User: The target is a YbaB/EbfC family nucleoid-associated protein from Bacteroidota.

Target sequence: MGFFDQMKQLTDMKQKMDEVKKKLDVLEINAENDWVKVTVNGNRRIKNISILKADDTVVLEGKIQAATNEALDKAETLLQTEFASVTKGMFPNMPF

Starting nanobody, numbered sequentially along the chain: EVQLVESGGGLVQAGGSLRLSCVASGIMNLFLGLAWYRQPPGNERDWVATIFGDEAKLADSVKGRFTVSRDNAKNTLYLQMNSLEPEDTATYYCWDVFYFIWGQGTLVTVSS

Expert: Every structure here is a computed model of target and binder together, and every binding outcome is a prediction drawn from those models, not a measurement.

User: The first round changes binder Ile27 to Val and Thr50 to Ile. What happens?

Expert: Predicted binding is about the same, so the starting design remains the parent. Ile27 only grazes target Arg44, while Thr50 rests against target Phe96. The variant cannot be placed reliably, leaving its contacts unknown.

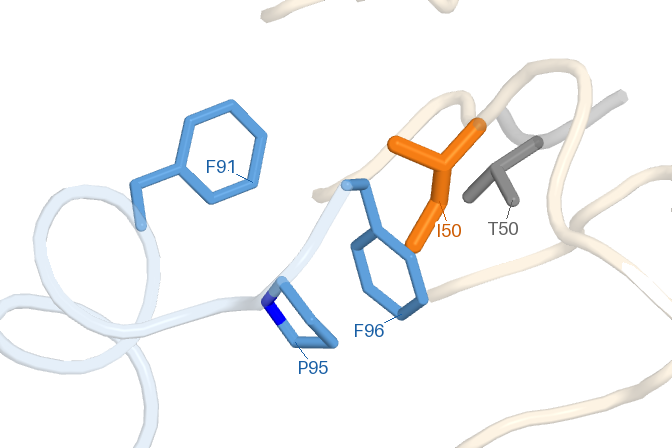
Thr50 to Ile near target Phe91, Pro95 and Phe96, with the old side chain gray, the new one orange and target residues blue. Only one of the repeated predictions is pictured each time, with dashes for its possible hydrogen bonds; only those that persist from model to model count as bonds in the text.

User: What about Leu30 to Asp, Tyr99 to Gly and Phe100 to His?

Expert: This variant is a poorer predicted binder. In the parent, Leu30 lies against target Glu76, Leu79 and Gln80, Phe100 meets target Leu10 and Lys14, and Tyr99 brushes target Lys21. The new pose is uncertain, though losing hydrophobic surface is a plausible cost.

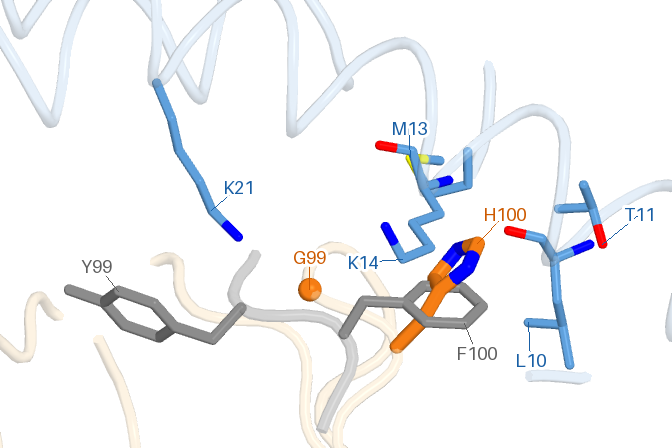
Phe100 to His and Tyr99 to Gly, overlaid on the parent's pose, near target Leu10, Lys14 and Lys21.

User: And Thr50 to Arg with Phe98 to Pro?

Expert: The pair is predicted to impair binding. Phe98, in CDR3, nestles among target Met17, Val20, Lys21, Leu79 and Phe83, and its backbone hydrogen-bonds to that lysine. Proline probably cannot fill this space, but no dependable pose emerges, and Arg50 may share the blame.

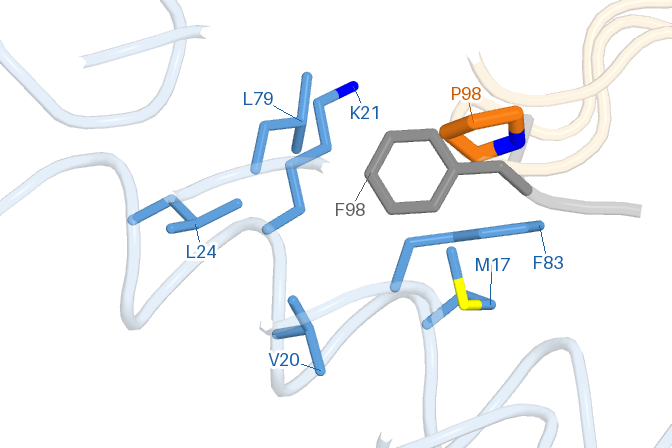
Phe98 to Pro among target Met17, Val20, Lys21, Leu79 and Phe83.

User: Next come Asn29 to Ala and Val97 to Tyr.

Expert: This design is predicted to bind more tightly and becomes the parent. Val97 touches target Met13 and Phe83; tyrosine keeps both and reaches target Leu10 and Met94. Position 29 still only skims target Arg44, but binder Met28 and Leu30 now engage that arginine. Fuller coverage by the ring may explain the gain, although neither substitution is tested alone.

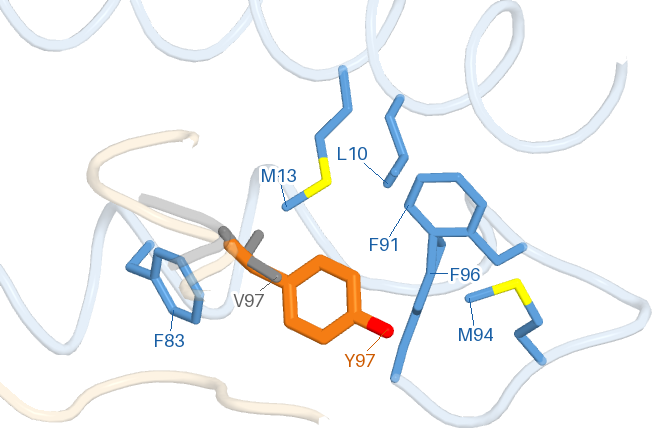
Val97 to Tyr beside target Leu10, Met13, Phe83 and Met94.

User: How do Gly33 to Trp and Phe100 to Trp fare?

Expert: Together they are computed to be unfavorable. Trp33 gains broad contact, including target Met13, Phe83 and Phe91, where glycine had almost none. However, position 100 loses target Met13 and Met17, and binder Met28 loses its backbone hydrogen bond to target Arg44. The added bulk may disturb the existing fit.

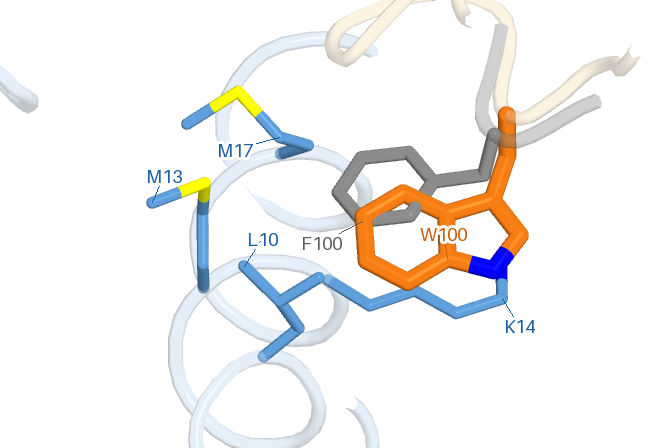
Phe100 to Trp beside target Leu10, Met13, Lys14 and Met17.

User: What of Met28 to Gly, Phe98 to Trp and Phe100 to Val?

Expert: The result is a better predicted binder, and all three carry forward. Trp98 keeps the phenylalanine's contacts and adds target Val20 and Leu24, suggesting that the larger ring fills this hydrophobic pocket more completely. Gly28 preserves the backbone bond to target Arg44, and Val100 retains target Met13, Lys14 and Met17 while giving up Leu10. Their separate contributions are unresolved.

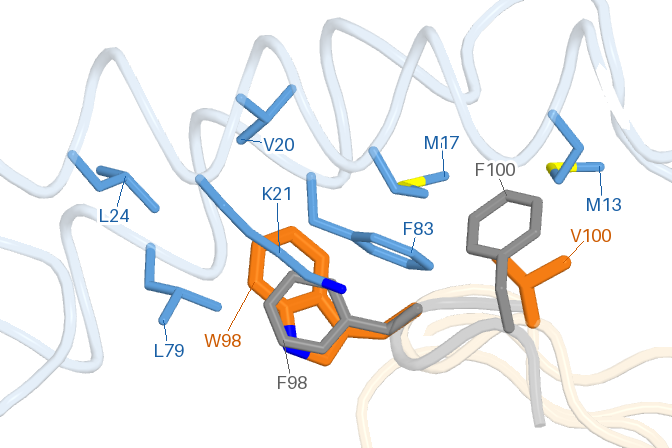
Phe98 to Trp and Phe100 to Val with target Met13, Met17, Val20, Leu24 and Phe83.

User: Within CDR1, what do Leu30 to His and Leu32 to Ile do?

Expert: They are predicted to impair binding. His30 hydrogen-bonds to target Arg44 and Glu76 but leaves Leu79, while Ile32 still meets target Leu79 and Phe83. The pose shifts, and binder Gly28 loses its backbone bond, so the new polar contacts apparently fail to compensate.

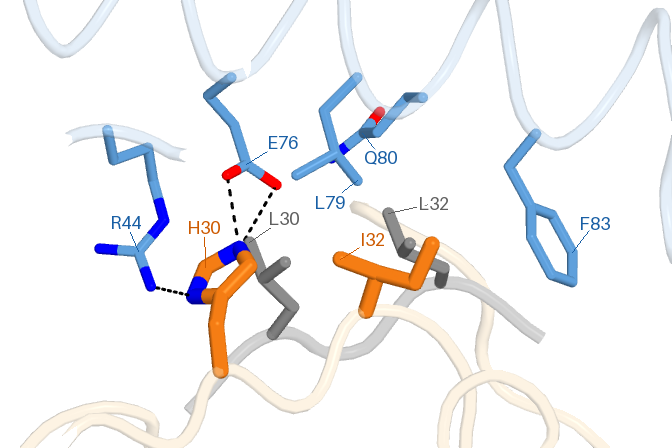
Leu30 to His and Leu32 to Ile near target Arg44, Glu76, Leu79 and Phe83.

User: Suppose Leu30 to His comes with Gly53 to Gln instead.

Expert: That variant is also predicted to bind more weakly. His30 keeps the leucine's neighbors and hydrogen-bonds to target Glu76, and Gln53 bonds to target Gln80 from a previously unengaged position. Binder Phe52 and Lys57, though, lose target Thr87 and Phe91 respectively. New hydrogen bonds may gain little because polar groups must first shed water.

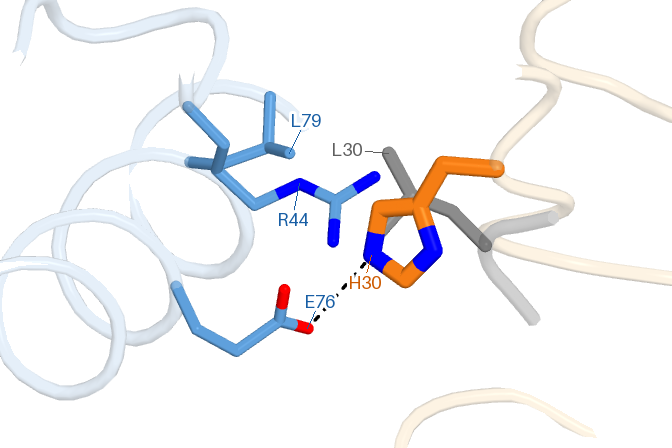
Leu30 to His beside target Arg44, Glu76 and Leu79.

User: And Leu30 to His, Leu32 to Ile and Tyr99 to Gln together?

Expert: This combination is computed to be strongly unfavorable. His30 bonds to target Arg44 and Glu76, and Gln99 to target Lys21, yet binder Gly28 again loses its backbone bond. The drop exceeds that of the CDR1 pair alone, which implicates Gln99, but the contacts do not explain why: Tyr99 has no steady target partner in the parent.

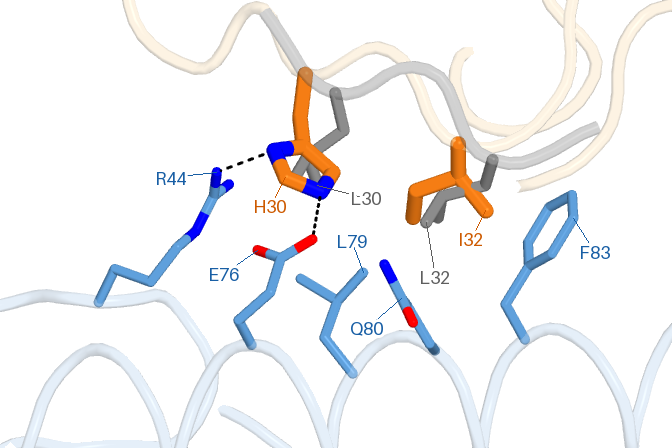
Leu30 to His and Leu32 to Ile with target Arg44, Glu76, Leu79, Gln80 and Phe83.

User: What follows from Leu30 to Val and Thr50 to Ser?

Expert: Predicted binding is essentially unchanged, and the parent stays. Val30 holds target Arg44 and Leu79 but not Glu76, and Ser50 loses the threonine's contact with target Phe91. Both lost contacts seem dispensable.

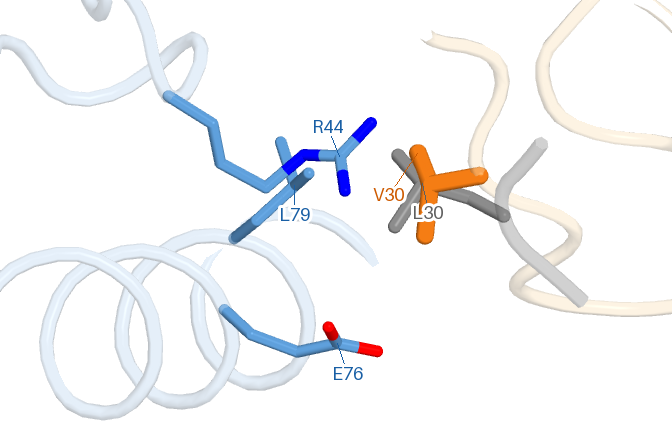
Leu30 to Val near target Arg44, Glu76 and Leu79.

User: How about Leu30 to Asn with Phe52 to Trp?

Expert: It is a far poorer predicted binder. Polar Asn30 hardly reaches target Arg44 and Leu79, which leucine covers. In CDR2, Trp52 keeps target Phe83 but trades Thr87 and Phe91 for Met94 and Phe96. Either disruption could be responsible.

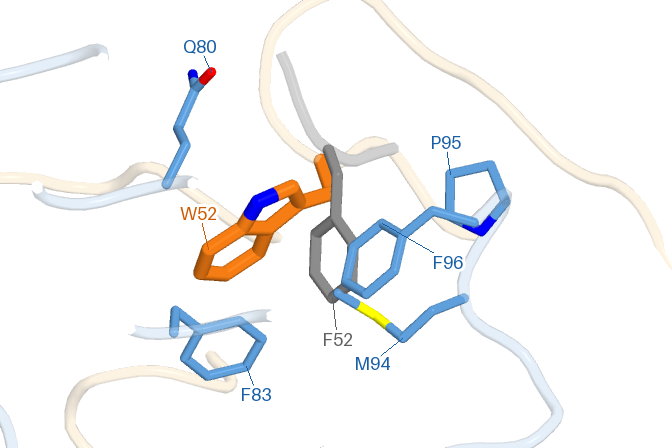
Phe52 to Trp, with the parent overlaid on the new pose, near target Phe83, Met94 and Phe96.

User: The next round has Gly33 to Arg, Phe52 to Gln and Trp98 to Tyr.

Expert: These substitutions are predicted to impair binding. Arg33 gains contact with target Phe83 and Phe91, but Gln52 merely grazes the surface that phenylalanine covered. Tyr98 loses target Met17, Val20 and Leu24, along with the backbone bond to Lys21. Reduced aromatic packing is a likely cause.

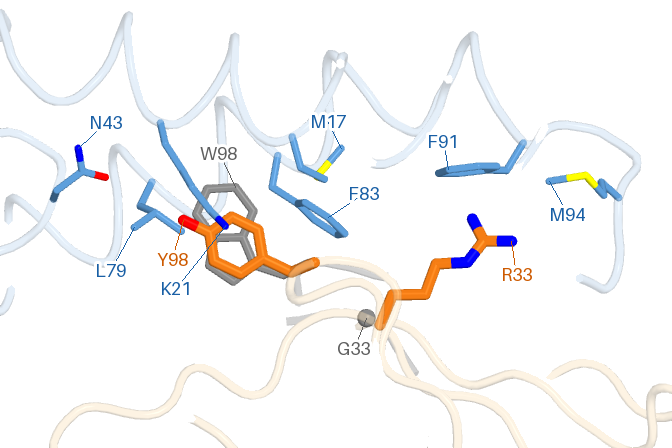
Trp98 to Tyr and Gly33 to Arg among target Met17, Lys21, Leu79, Phe83 and Phe91.

User: What about Gly28 to Arg and Leu30 to Phe?

Expert: The variant is predicted to bind more weakly. Arg28 loses the backbone bond to target Arg44 and sits against target Arg45, where like charges may repel. Phe30 keeps target Arg44 and Leu79 but drops Glu76.

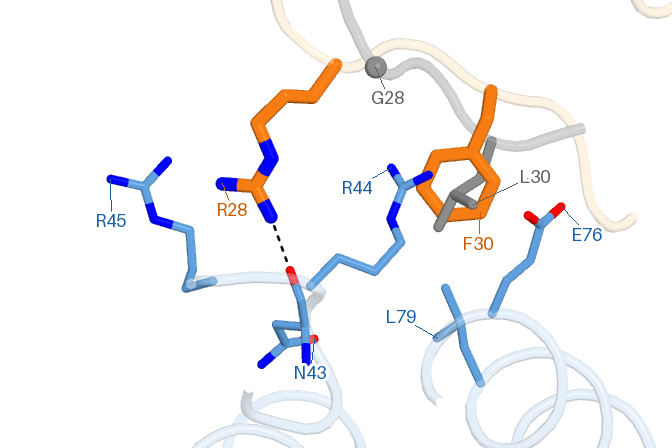
Leu30 to Phe and Gly28 to Arg near target Arg44, Arg45, Glu76 and Leu79.

User: And Phe52 to Met with Tyr97 to His?

Expert: This pair is computed to be unfavorable. Both positions still touch target Phe83, but Met52 loses target Phe91, and His97 loses target Met13 and Met94. A flexible chain and a smaller, more polar ring probably cover this greasy surface less well.

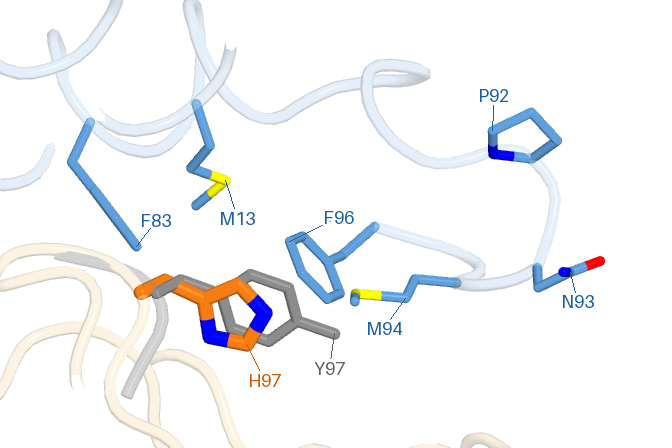
Tyr97 to His beside target Met13, Phe83 and Met94.

User: How do Leu32 to Gln and Tyr97 to Phe compare with the parent?

Expert: They give a much poorer predicted binder. Phe97 keeps the tyrosine's partners, whereas Gln32 loses target Leu79, and binder Leu30 slips off target Arg44. An amide on a hydrophobic patch is the likelier culprit, though the missing tyrosine hydroxyl could matter too.

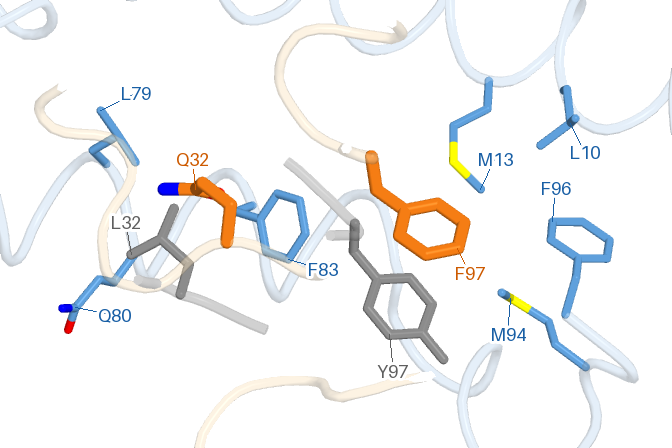
Tyr97 to Phe and Leu32 to Gln with target Met13, Leu79, Phe83 and Met94.

User: What happens with Lys57 to Leu and Val100 to Thr?

Expert: They are predicted to improve binding, making this the new parent. Leu57 touches target Phe91 just as lysine does, and Thr100 keeps target Lys14 and Met17 while losing Met13. Uncharged leucine may suit the aromatic ring better, but the contacts alone do not account for the gain.

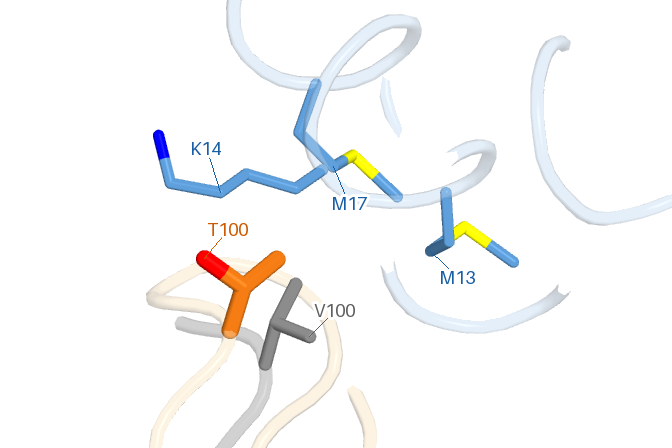
Val100 to Thr beside target Met13, Lys14 and Met17.

User: And Leu30 to Phe with Tyr99 to Gln?

Expert: This design is predicted to bind far more weakly. Phe30 keeps target Arg44, Glu76 and Leu79, and position 99 has only glancing contact before and after. Binder Gly28 loses its backbone bond to target Arg44, which may contribute but does not clearly explain so large a drop.

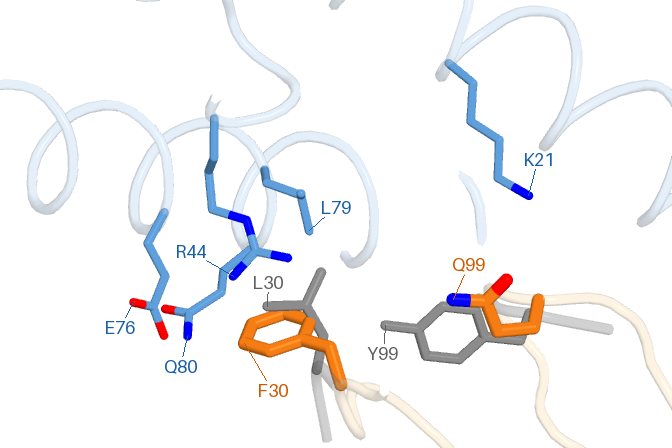
Leu30 to Phe and Tyr99 to Gln near target Lys21, Arg44, Glu76 and Leu79.

User: Which design comes out best overall?

Expert: The parent from round sixteen is a far better predicted binder than the start, with moderate confidence in its modeled interface. It carries Met28 to Gly, Asn29 to Ala, Lys57 to Leu, Val97 to Tyr, Phe98 to Trp and Phe100 to Thr.

Its sequence is: EVQLVESGGGLVQAGGSLRLSCVASGIGALFLGLAWYRQPPGNERDWVATIFGDEALLADSVKGRFTVSRDNAKNTLYLQMNSLEPEDTATYYCWDYWYTIWGQGTLVTVSS

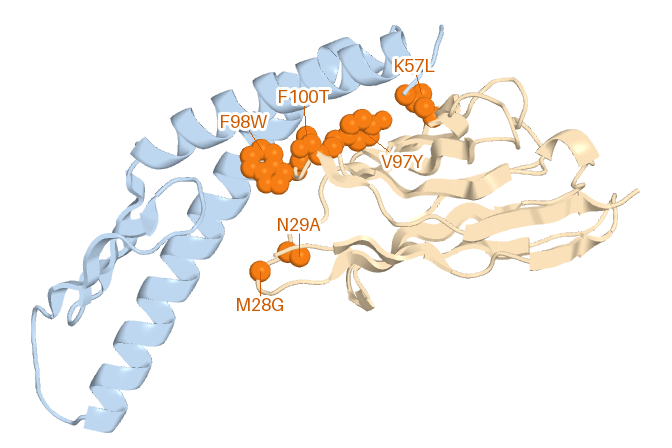
The final complex, with the target pale blue, the binder pale orange and side chains that differ from the start as orange spheres.

User: So what does this target want from a binder?

Expert: The predictions favor hydrophobic coverage of its helices, centered on target Phe83. Binder aromatics carry much of it: Trp98 in the pocket lined by target Met17, Val20, Leu24 and Leu79, Tyr97 against target Met13, and Phe52 against target Thr87 and Phe91. Around them, the favored binder has aliphatic residues at 30, 32 and 57, a compact side chain at 100, tyrosine retained at 99, and a backbone hydrogen bond from position 28 to target Arg44.

The predictions disfavor trading nonpolar packing for side-chain hydrogen bonds, placing positive charge beside target Arg45, and putting rings at binder position 30 or bulk at 33. Because the substitutions come in groups, each single-position preference remains an inference.